# Minibinder design against a Streptomyces rhodanese-like protein

The binder covered a helical stretch of a rhodanese-like domain-containing protein from Streptomyces acidiscabies, together with a nearby strand and surrounding loops. That surface offered a tryptophan, arginines, tyrosines and several small side chains. Nothing here was made or assayed, so all structures and binding outcomes are predictions.

Target sequence: MPDATGGWRRGGEAPYATPVPPVVDADWVRAHPGPLVLADVRWFLDGRSGYDAYLAGHLPGAVWVDVDTVLSAPPDPAGGRHPVPEPGEFAWALGLLGIGDGTTVVAYDADGGAYAARLVWLLRSTGRDAALLDGGLVGRSGAIETGAV

Starting binder, 92 residues: MKEKTEEELREEYREIAIDLDRRFFDFLDEIMRSPENDREDLLEELDDFMDDLKEEYVESSDLPPETLEEELELFRFVMERYIKNNYPDAGR

Predicted starting complex, target first:
Amino acid sequence: MPDATGGWRRGGEAPYATPVPPVVDADWVRAHPGPLVLADVRWFLDGRSGYDAYLAGHLPGAVWVDVDTVLSAPPDPAGGRHPVPEPGEFAWALGLLGIGDGTTVVAYDADGGAYAARLVWLLRSTGRDAALLDGGLVGRSGAIETGAV
Amino acid sequence: MKEKTEEELREEYREIAIDLDRRFFDFLDEIMRSPENDREDLLEELDDFMDDLKEEYVESSDLPPETLEEELELFRFVMERYIKNNYPDAGR
């Protein structure tokens, strides 16, 4: 939240600066003191449904974030298959997902972060705390949840 | 010498993040169209691409270099992982 002193974020020197590094691991997430949302951003090149994969198993509490709609505007020749969404539409979608201004978002996908990174860039570009979860869903020893959150 | 406002710096940051995202998907589309690519060649191409991006953004932006470097490191991190996951070391 910006203030009248010219800074809008913690850290003091830059309005877009965040203390959250761009890539974090599970231990960082476990130790994070504030509100945190895990975002499942799975998208598959072979045409499988990311949402079906999410319903079949995801990190506990993770919300589904659809690359094709939340993170993209409709396809067009100038912007390609995944044009950047309008800022207002993106903000509205975040609200529907329960992602407030003070919420840290940690994103993962099935392909090393290739699709999750889009969410991280878009969030960080709006001054929000966001990071990619190193290791993602693969290799987790913790509980896996099924069904929509 | 006119200093940019907080709003102007935030907008510059957004423009760079959008540009990185676009370049990321363009690079990803190129990789997807050429399954015969060699992993090591792609990693070298990525290194060259990253050097060009860093030079371009750092030289043309009023944002702190460390902020830009964080976004570029995320780009490198995910692209390296994508290449390694999808292009096995078939050379040897």

In the starting model, binder helices 1 and 3 met around target Trp121, while the loop before helix 3 lay against target Tyr16. A script chose the replacements, all in the binder, and each round was compared with the best design so far.

## 1. Positions 10, 63 and 85

The first round combined Arg10→Tyr in helix 1, Leu63→Arg in the loop and Asn85→Ser in helix 3. The old residues respectively touched target Trp8, rested against target Tyr16 and grazed target Asp111 and Gly112.

When these replacements were introduced, predicted binding declined, and the starting design was kept. The variant could not be placed reliably on the target, so its contacts offered no explanation.

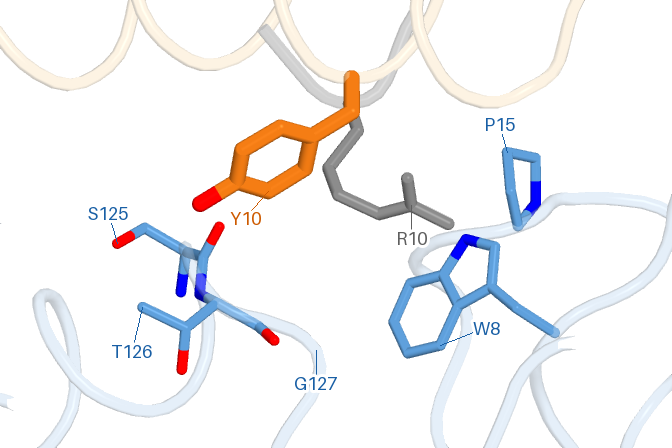
Arg10→Tyr laid onto the earlier pose near target Trp8, Pro15 and Ser125, with the old side chain gray, the new one orange and target residues blue. Only one of the repeated predictions is pictured each time, with dashes for its possible hydrogen bonds; the text goes by what most predictions agree on, which may be fewer bonds.

## 2. Positions 9 and 77

Leu9→Gln changed a helix 1 residue lying against target Tyr16. Phe77→Ala removed a helix 3 ring that covered target Val23, Leu132 and Asp134.

If tested, this variant would be expected to come out behind the best design so far, and it was dropped. Gln9 only brushed the tyrosine, and Ala77 made no lasting contact. Lost nonpolar coverage at either site probably contributed.

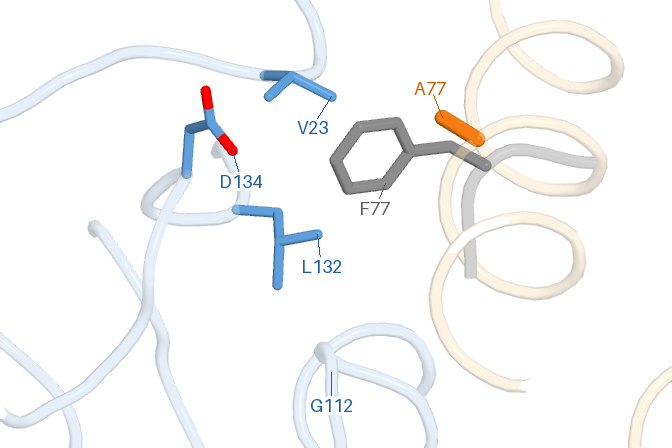
Phe77→Ala beside target Val23, Leu132 and Asp134.

## 3. Positions 10, 63 and 77

Consider Arg10→Lys, Leu63→Phe and Phe77→Trp, at residues that had touched target Trp8, Tyr16 and the Val23–Leu132 patch, respectively.

Predicted affinity was neither appreciably raised nor lowered, and the starting design stayed. The binder shifted: Lys10 reached target Tyr16 with a backbone hydrogen bond, Phe63 lost steady contact, and Trp77 retained the old ring's partners. That patch apparently had room for a larger aromatic.

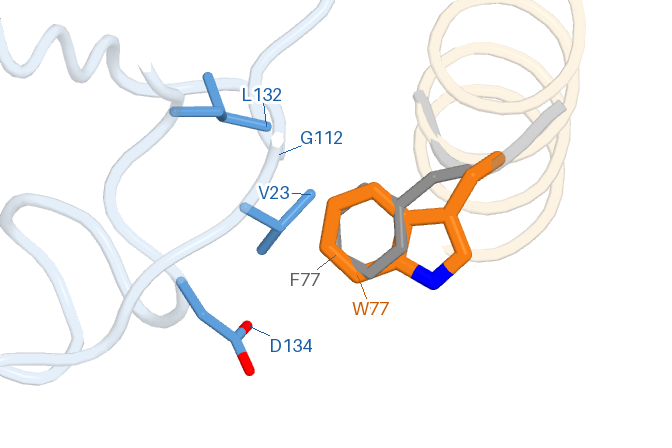
Phe77→Trp beside target Val23, Leu132 and Asp134.

## 4. Positions 13, 14 and 21

Tyr13→Ala, Arg14→Leu and Asp21→Asn all fell in helix 1. Tyr13 had spanned target Tyr16, Arg124 and Ser125, and Arg14 had touched target Pro87 and Ser125. Asp21 had adjoined target Trp121 and formed a salt bridge with target Arg118.

What these replacements did to modelled binding was weaken it, and none was retained. Ala13 reached only the tyrosine, Leu14 hardly met the target, and Asn21 exchanged the salt bridge for a hydrogen bond. Thinner coverage may have mattered, but the three effects could not be separated.

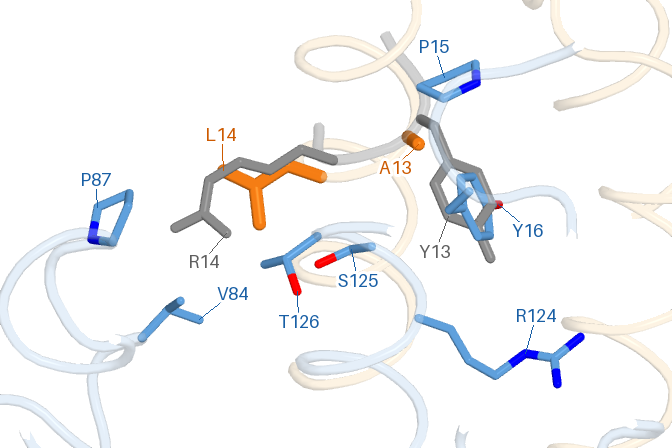
Tyr13→Ala and Arg14→Leu near target Tyr16, Pro87, Arg124 and Ser125.

## 5. Positions 10 and 74

Arg10→Gln replaced the contact with target Trp8. Leu74→Met changed a helix 3 residue seated among target Ala117, Val120, Trp121 and Leu132.

Due to this pair, the predicted interaction was undermined, and the variant was set aside. Gln10 moved to target Tyr16, while Met74 traded target Ala117 and Leu132 for Pro22. The flexible, unbranched methionine may have filled this hydrophobic pocket less snugly.

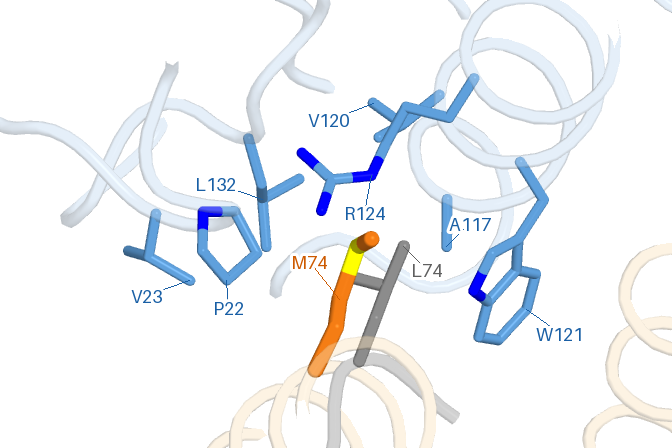
Leu74→Met among target Pro22, Ala117, Val120, Trp121 and Leu132.

## 6. Positions 9 and 21

Leu9→Gln again altered the contact with target Tyr16, now alongside Asp21→Glu, which lengthened the acid paired with target Arg118.

With both introduced, computed binding declined, and the starting design remained. Glu21 preserved the salt bridge, but Gln9 and binder Leu63 both lost hold of the tyrosine. Gln9 had now appeared in two weaker predictions, suggesting that a polar amide suited that ring poorly.

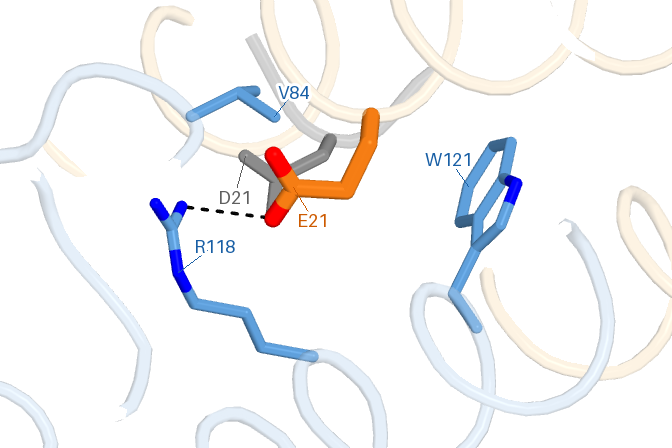
Asp21→Glu beside target Val84, Arg118 and Trp121.

## 7. Positions 29 and 74

Asp29→Glu extended a helix 1 residue that had only skimmed target Arg81. Leu74→Trp enlarged the side chain in the pocket beside target Val120 and Trp121.

In a test, this pair would be expected to finish far behind the best design so far, and it was discarded. No dependable binding arrangement emerged. Tryptophan may have overfilled the pocket, although Glu29 could not be ruled out.

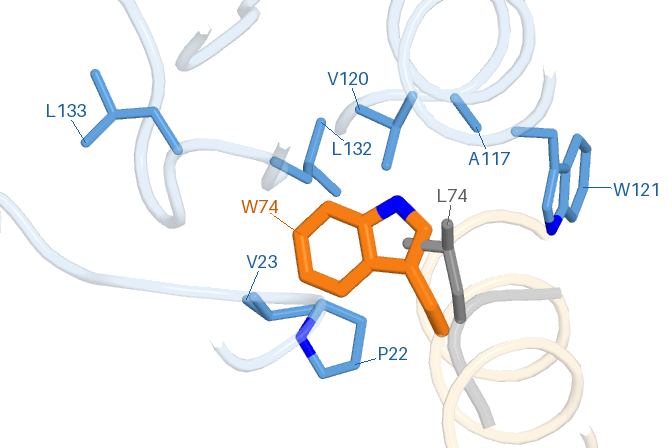
Leu74→Trp laid onto the earlier pose near target Ala117, Val120, Trp121 and Leu132.

## 8. Positions 25, 71 and 81

Consider Phe25→Glu in helix 1, with Glu71→Trp and Arg81→Asn in helix 3. Phe25 had leaned on target Tyr115. Glu71 had hydrogen-bonded to target Trp121 and formed a salt bridge with target Arg124, while binder Arg81 had paired with target Asp134.

Predicted affinity was lowered, so these were not kept. Glu25 hydrogen-bonded to target His82, Trp71 touched target Ser125, and Asn81 bonded to the backbone of target Gly112. The new contacts apparently did not repay the lost aromatic packing and charge pairing.

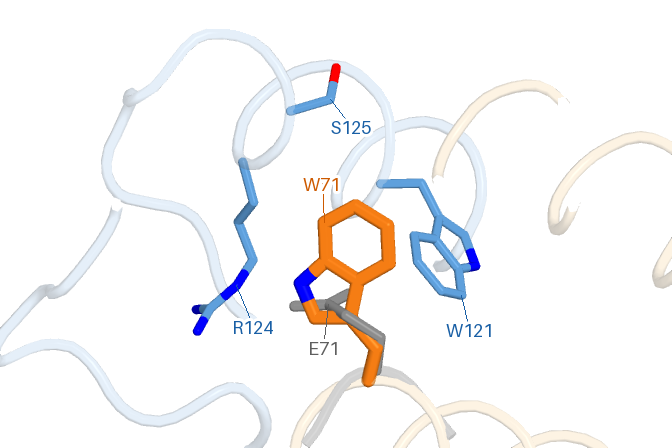
Glu71→Trp near target Trp121, Arg124 and Ser125.

## 9. Positions 9 and 74

Leu9→Phe and Leu74→Gln replaced the leucines against target Tyr16 and in the pocket beside target Trp121, respectively.

Their effect on computed binding was to weaken it greatly, and both were abandoned. The model gave no trustworthy placement. Burying an amide among nonpolar residues was a plausible cost, though the bulkier Phe9 might also have interfered.

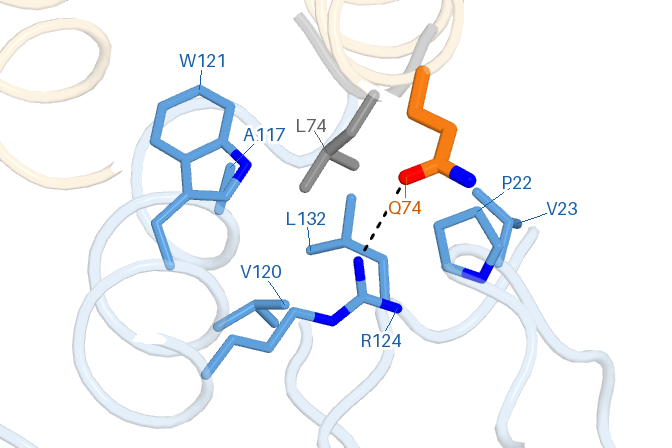
Leu74→Gln near target Ala117, Val120, Trp121 and Leu132.

## 10. Positions 21 and 67

Asp21→Arg reversed the charge facing target Arg118. Thr67→Met lengthened a helix 3 residue touching target Tyr16.

Due to these replacements, the modelled interaction was severely undermined, and the starting design stood. The binder's position was uncertain. A long, positive side chain could have crowded and repelled target Arg118, but Met67 was never examined separately.

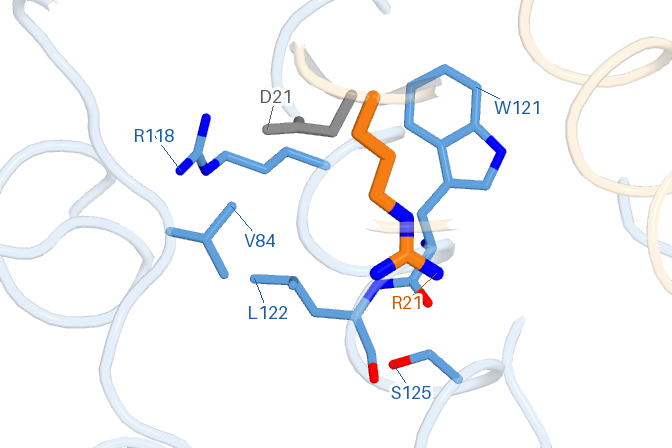
Asp21→Arg laid onto the earlier pose near target Arg118, Trp121 and Leu122.

## 11. Positions 24, 70 and 74

This round joined Phe24→Tyr in helix 1 with Glu70→Lys and Leu74→Phe in helix 3. Phe24 had touched target Ala114 and Trp121, Glu70 had met target Pro22 and formed a salt bridge with target Arg124, and Leu74 had filled the hydrophobic pocket.

When they were introduced, predicted binding held roughly steady, and nothing was carried forward. In a shifted pose, Tyr24 hydrogen-bonded to the backbone of target Ala114, Lys70 disengaged, and Phe74 touched target Pro22, Ala117 and Val120. The pocket seemingly could accept a phenyl ring when the binder moved.

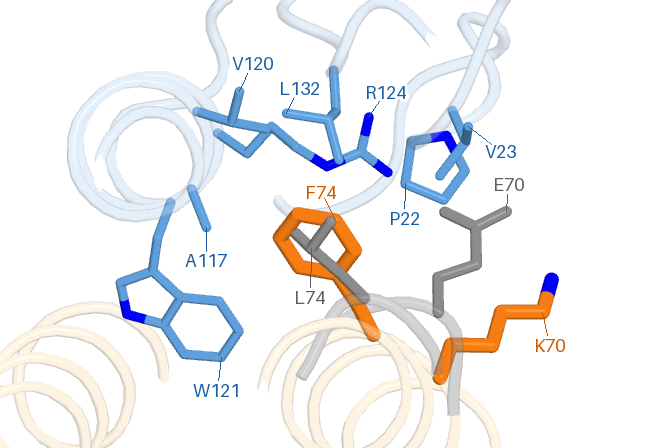
Leu74→Phe and Glu70→Lys near target Pro22, Ala117, Val120 and Arg124.

## 12. Positions 18, 64 and 71

Ile18→Tyr changed a helix 1 contact with target Val84, and Pro64→Glu changed a loop contact with target Tyr16. Glu71→Ile removed the acid bonded to target Trp121 and Arg124.

If tested, this variant would be expected to come out far ahead, and it became the best design so far. Tyr18 spread across target Val84, Pro87 and Leu122. Glu64 hydrogen-bonded to the backbone of target Glu13 and Ala14, and through its own backbone to target Tyr16. Ile71 lay against target Trp121.

Broader aromatic coverage and a better anchored loop were plausible contributors, since replacing proline frees a backbone NH for bonding. No single replacement could be credited.

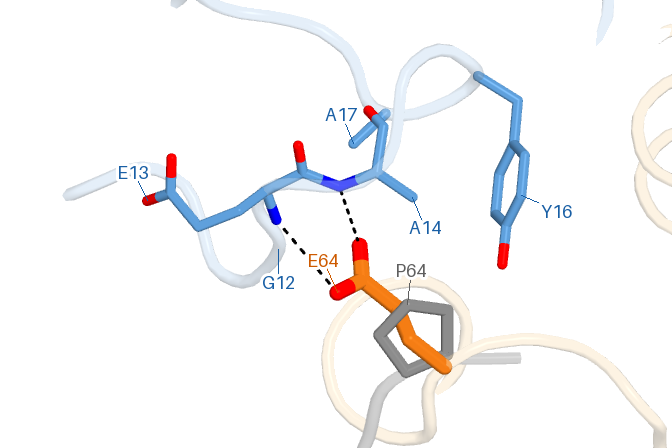
Pro64→Glu beside target Gly12, Glu13, Ala14 and Tyr16.

## 13. Positions 21 and 71

Consider Asp21→Ala with Ile71→Glu, which restored the original glutamate. Asp21 now touched target Leu122, hydrogen-bonded to target Trp121 and still paired with target Arg118. Ile71 had rested on the same tryptophan.

Predicted affinity was raised, and this became the best design so far, retaining Tyr18 and Glu64. Ala21 fitted against target Trp121 and Leu122, with a backbone hydrogen bond to target Arg118. Glu71 regained its hydrogen bond and salt bridge.

Position 21 may have preferred a small side chain, consistent with the weaker predictions for variants carrying Asn, Glu or Arg there. The restored glutamate could equally have supplied the gain.

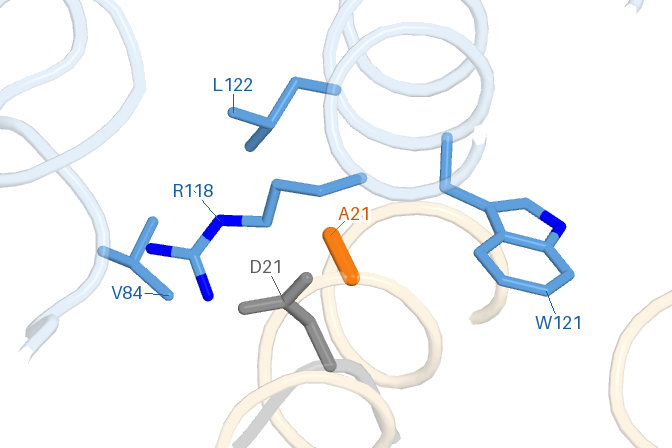
Asp21→Ala beside target Arg118, Trp121 and Leu122.

## 14. Positions 14, 32 and 67

Arg14→Glu and Met32→His in helix 1 came with Thr67→Ala. Arg14 had lain along target Ser125, Thr126 and Gly127, Met32 against target Trp43, Leu45 and Tyr115, and Thr67 against target Tyr16.

Together they left computed binding essentially as it was, and they were not adopted. Glu14 kept only target Ser125, His32 only target Leu45, and Ala67 still reached the tyrosine. The lost contacts apparently contributed little.

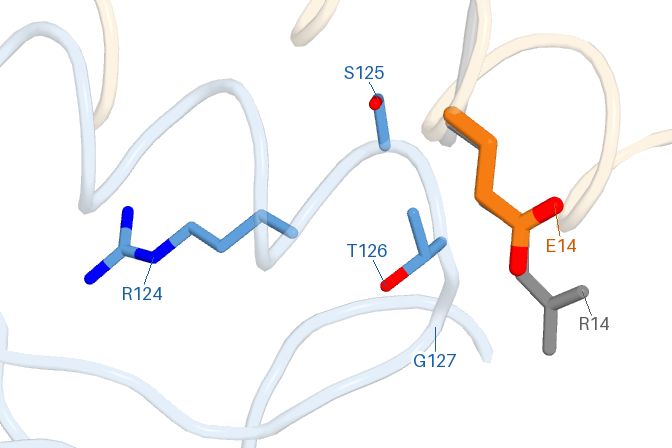
Arg14→Glu near target Ser125, Thr126 and Gly127.

## 15. Positions 32, 77 and 78

Met32→Lys altered the contact with target Trp43, Leu45 and Tyr115. In helix 3, Phe77→Ile changed a residue now facing target Trp8, and Val78→Thr one covering target Gly113, Ala114 and Ala117.

The predicted interaction was largely undisturbed, and the round 13 design stayed. Lys32 retained the tryptophan and leucine contacts and hydrogen-bonded to the tyrosine. Ile77 kept its partner, and Thr78 lost only target Ala114. Each new side chain probably preserved enough of the old shape or nonpolar surface.

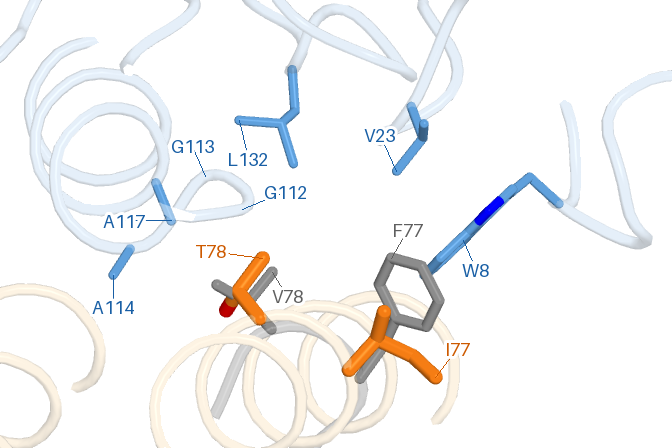
Val78→Thr and Phe77→Ile near target Trp8, Gly113, Ala114 and Ala117.

## 16. Positions 14 and 32

Arg14→Glu and Met32→His returned with Thr67 left intact. The old residues had touched target Ser125 through Gly127 and the patch around target Leu45, respectively.

When this pair was introduced, modelled binding held about steady, and it was not retained. Contacts narrowed as in round 14. The similar results suggested that threonine versus alanine at binder position 67 made little difference.

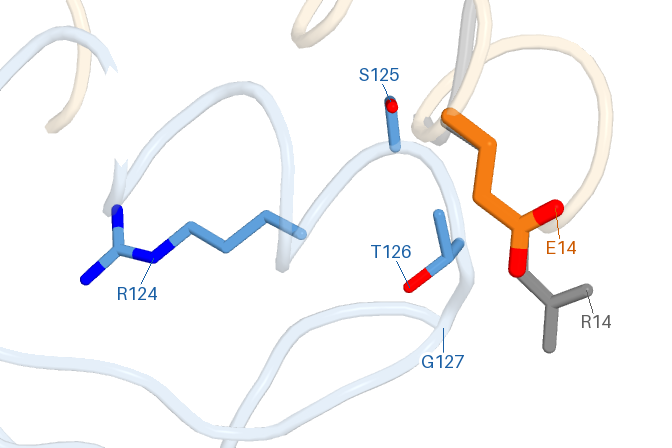
Arg14→Glu beside target Arg124, Ser125, Thr126 and Gly127.

## 17. Positions 17, 26 and 64

Ala17→Ile and Asp26→Gly in helix 1 accompanied Glu64→Ile in the loop. Binder Ala17 had sat against target Arg124 and Ser125, Asp26 had grazed target Gly79, and Glu64 had made a backbone hydrogen bond to target Tyr16.

If tested, this variant would be expected to fall behind the best design so far, and it was dropped. Ile64 kept the backbone bond and touched target Ala14, while Gly26 made no stable contact. Ile17 reached target Trp121, but binder Ala21 lost its contacts. The larger isoleucine may have propped helix 1 away, and glycine could also have loosened that helix.

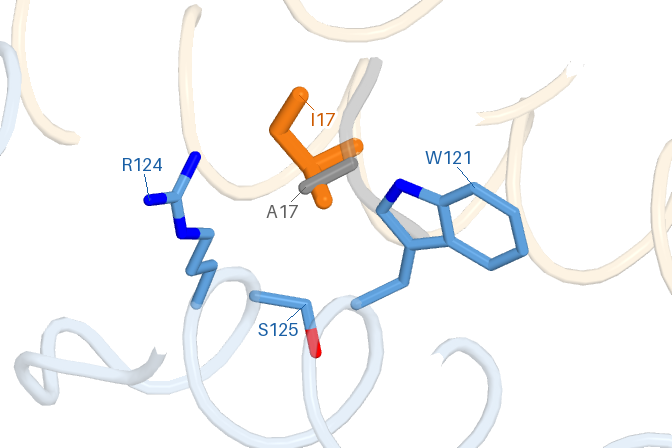
Ala17→Ile beside target Trp121, Arg124 and Ser125.

## The final design and what the target wants

The best design overall came from round 13 and differed from the start by Ile18→Tyr, Asp21→Ala and Pro64→Glu. It was predicted to bind far better than the start, with a confidently modelled interface.

Final sequence: MKEKTEEELREEYREIAYDLARRFFDFLDEIMRSPENDREDLLEELDDFMDDLKEEYVESSDLEPETLEEELELFRFVMERYIKNNYPDAGR

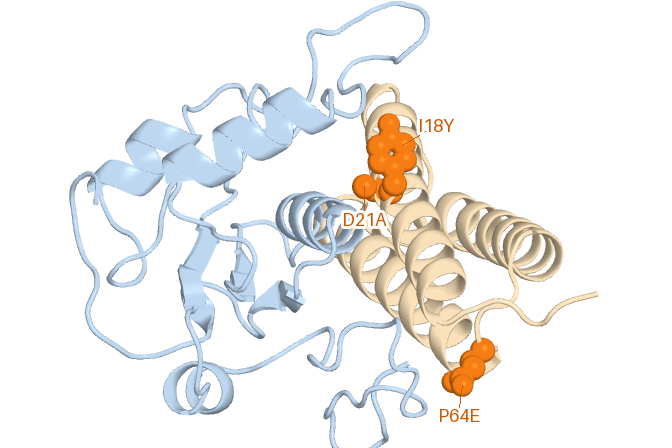
The final complex, with the target pale blue, the binder pale orange and side chains that differ from the start shown as orange spheres.

Because replacements always came in groups, the preferences at individual positions remained inferences. The predictions favored surrounding target Trp121 with nonpolar binder residues, including Leu20, Phe24, Leu74 and Phe75, with Glu71 bonding to that tryptophan and to target Arg124. Small residues at binder positions 17 and 21 appeared to let helix 1 sit close. Further out, the favored design placed Tyr18 against target Val84, Phe25 against target Tyr115, and Leu9 and Tyr13 against target Tyr16. That tyrosine also took a backbone hydrogen bond from binder position 64, where glutamate had replaced proline.

Binder positions 14 and 32 appeared tolerant, and position 77 accepted several sizeable hydrophobic side chains. The predictions argued most strongly against variants with arginine at binder position 21 or with tryptophan or glutamine at 74. They also disfavored those that replaced binder Leu9, enlarged binder Ala17, or cut binder Tyr13 or Phe77 down to alanine.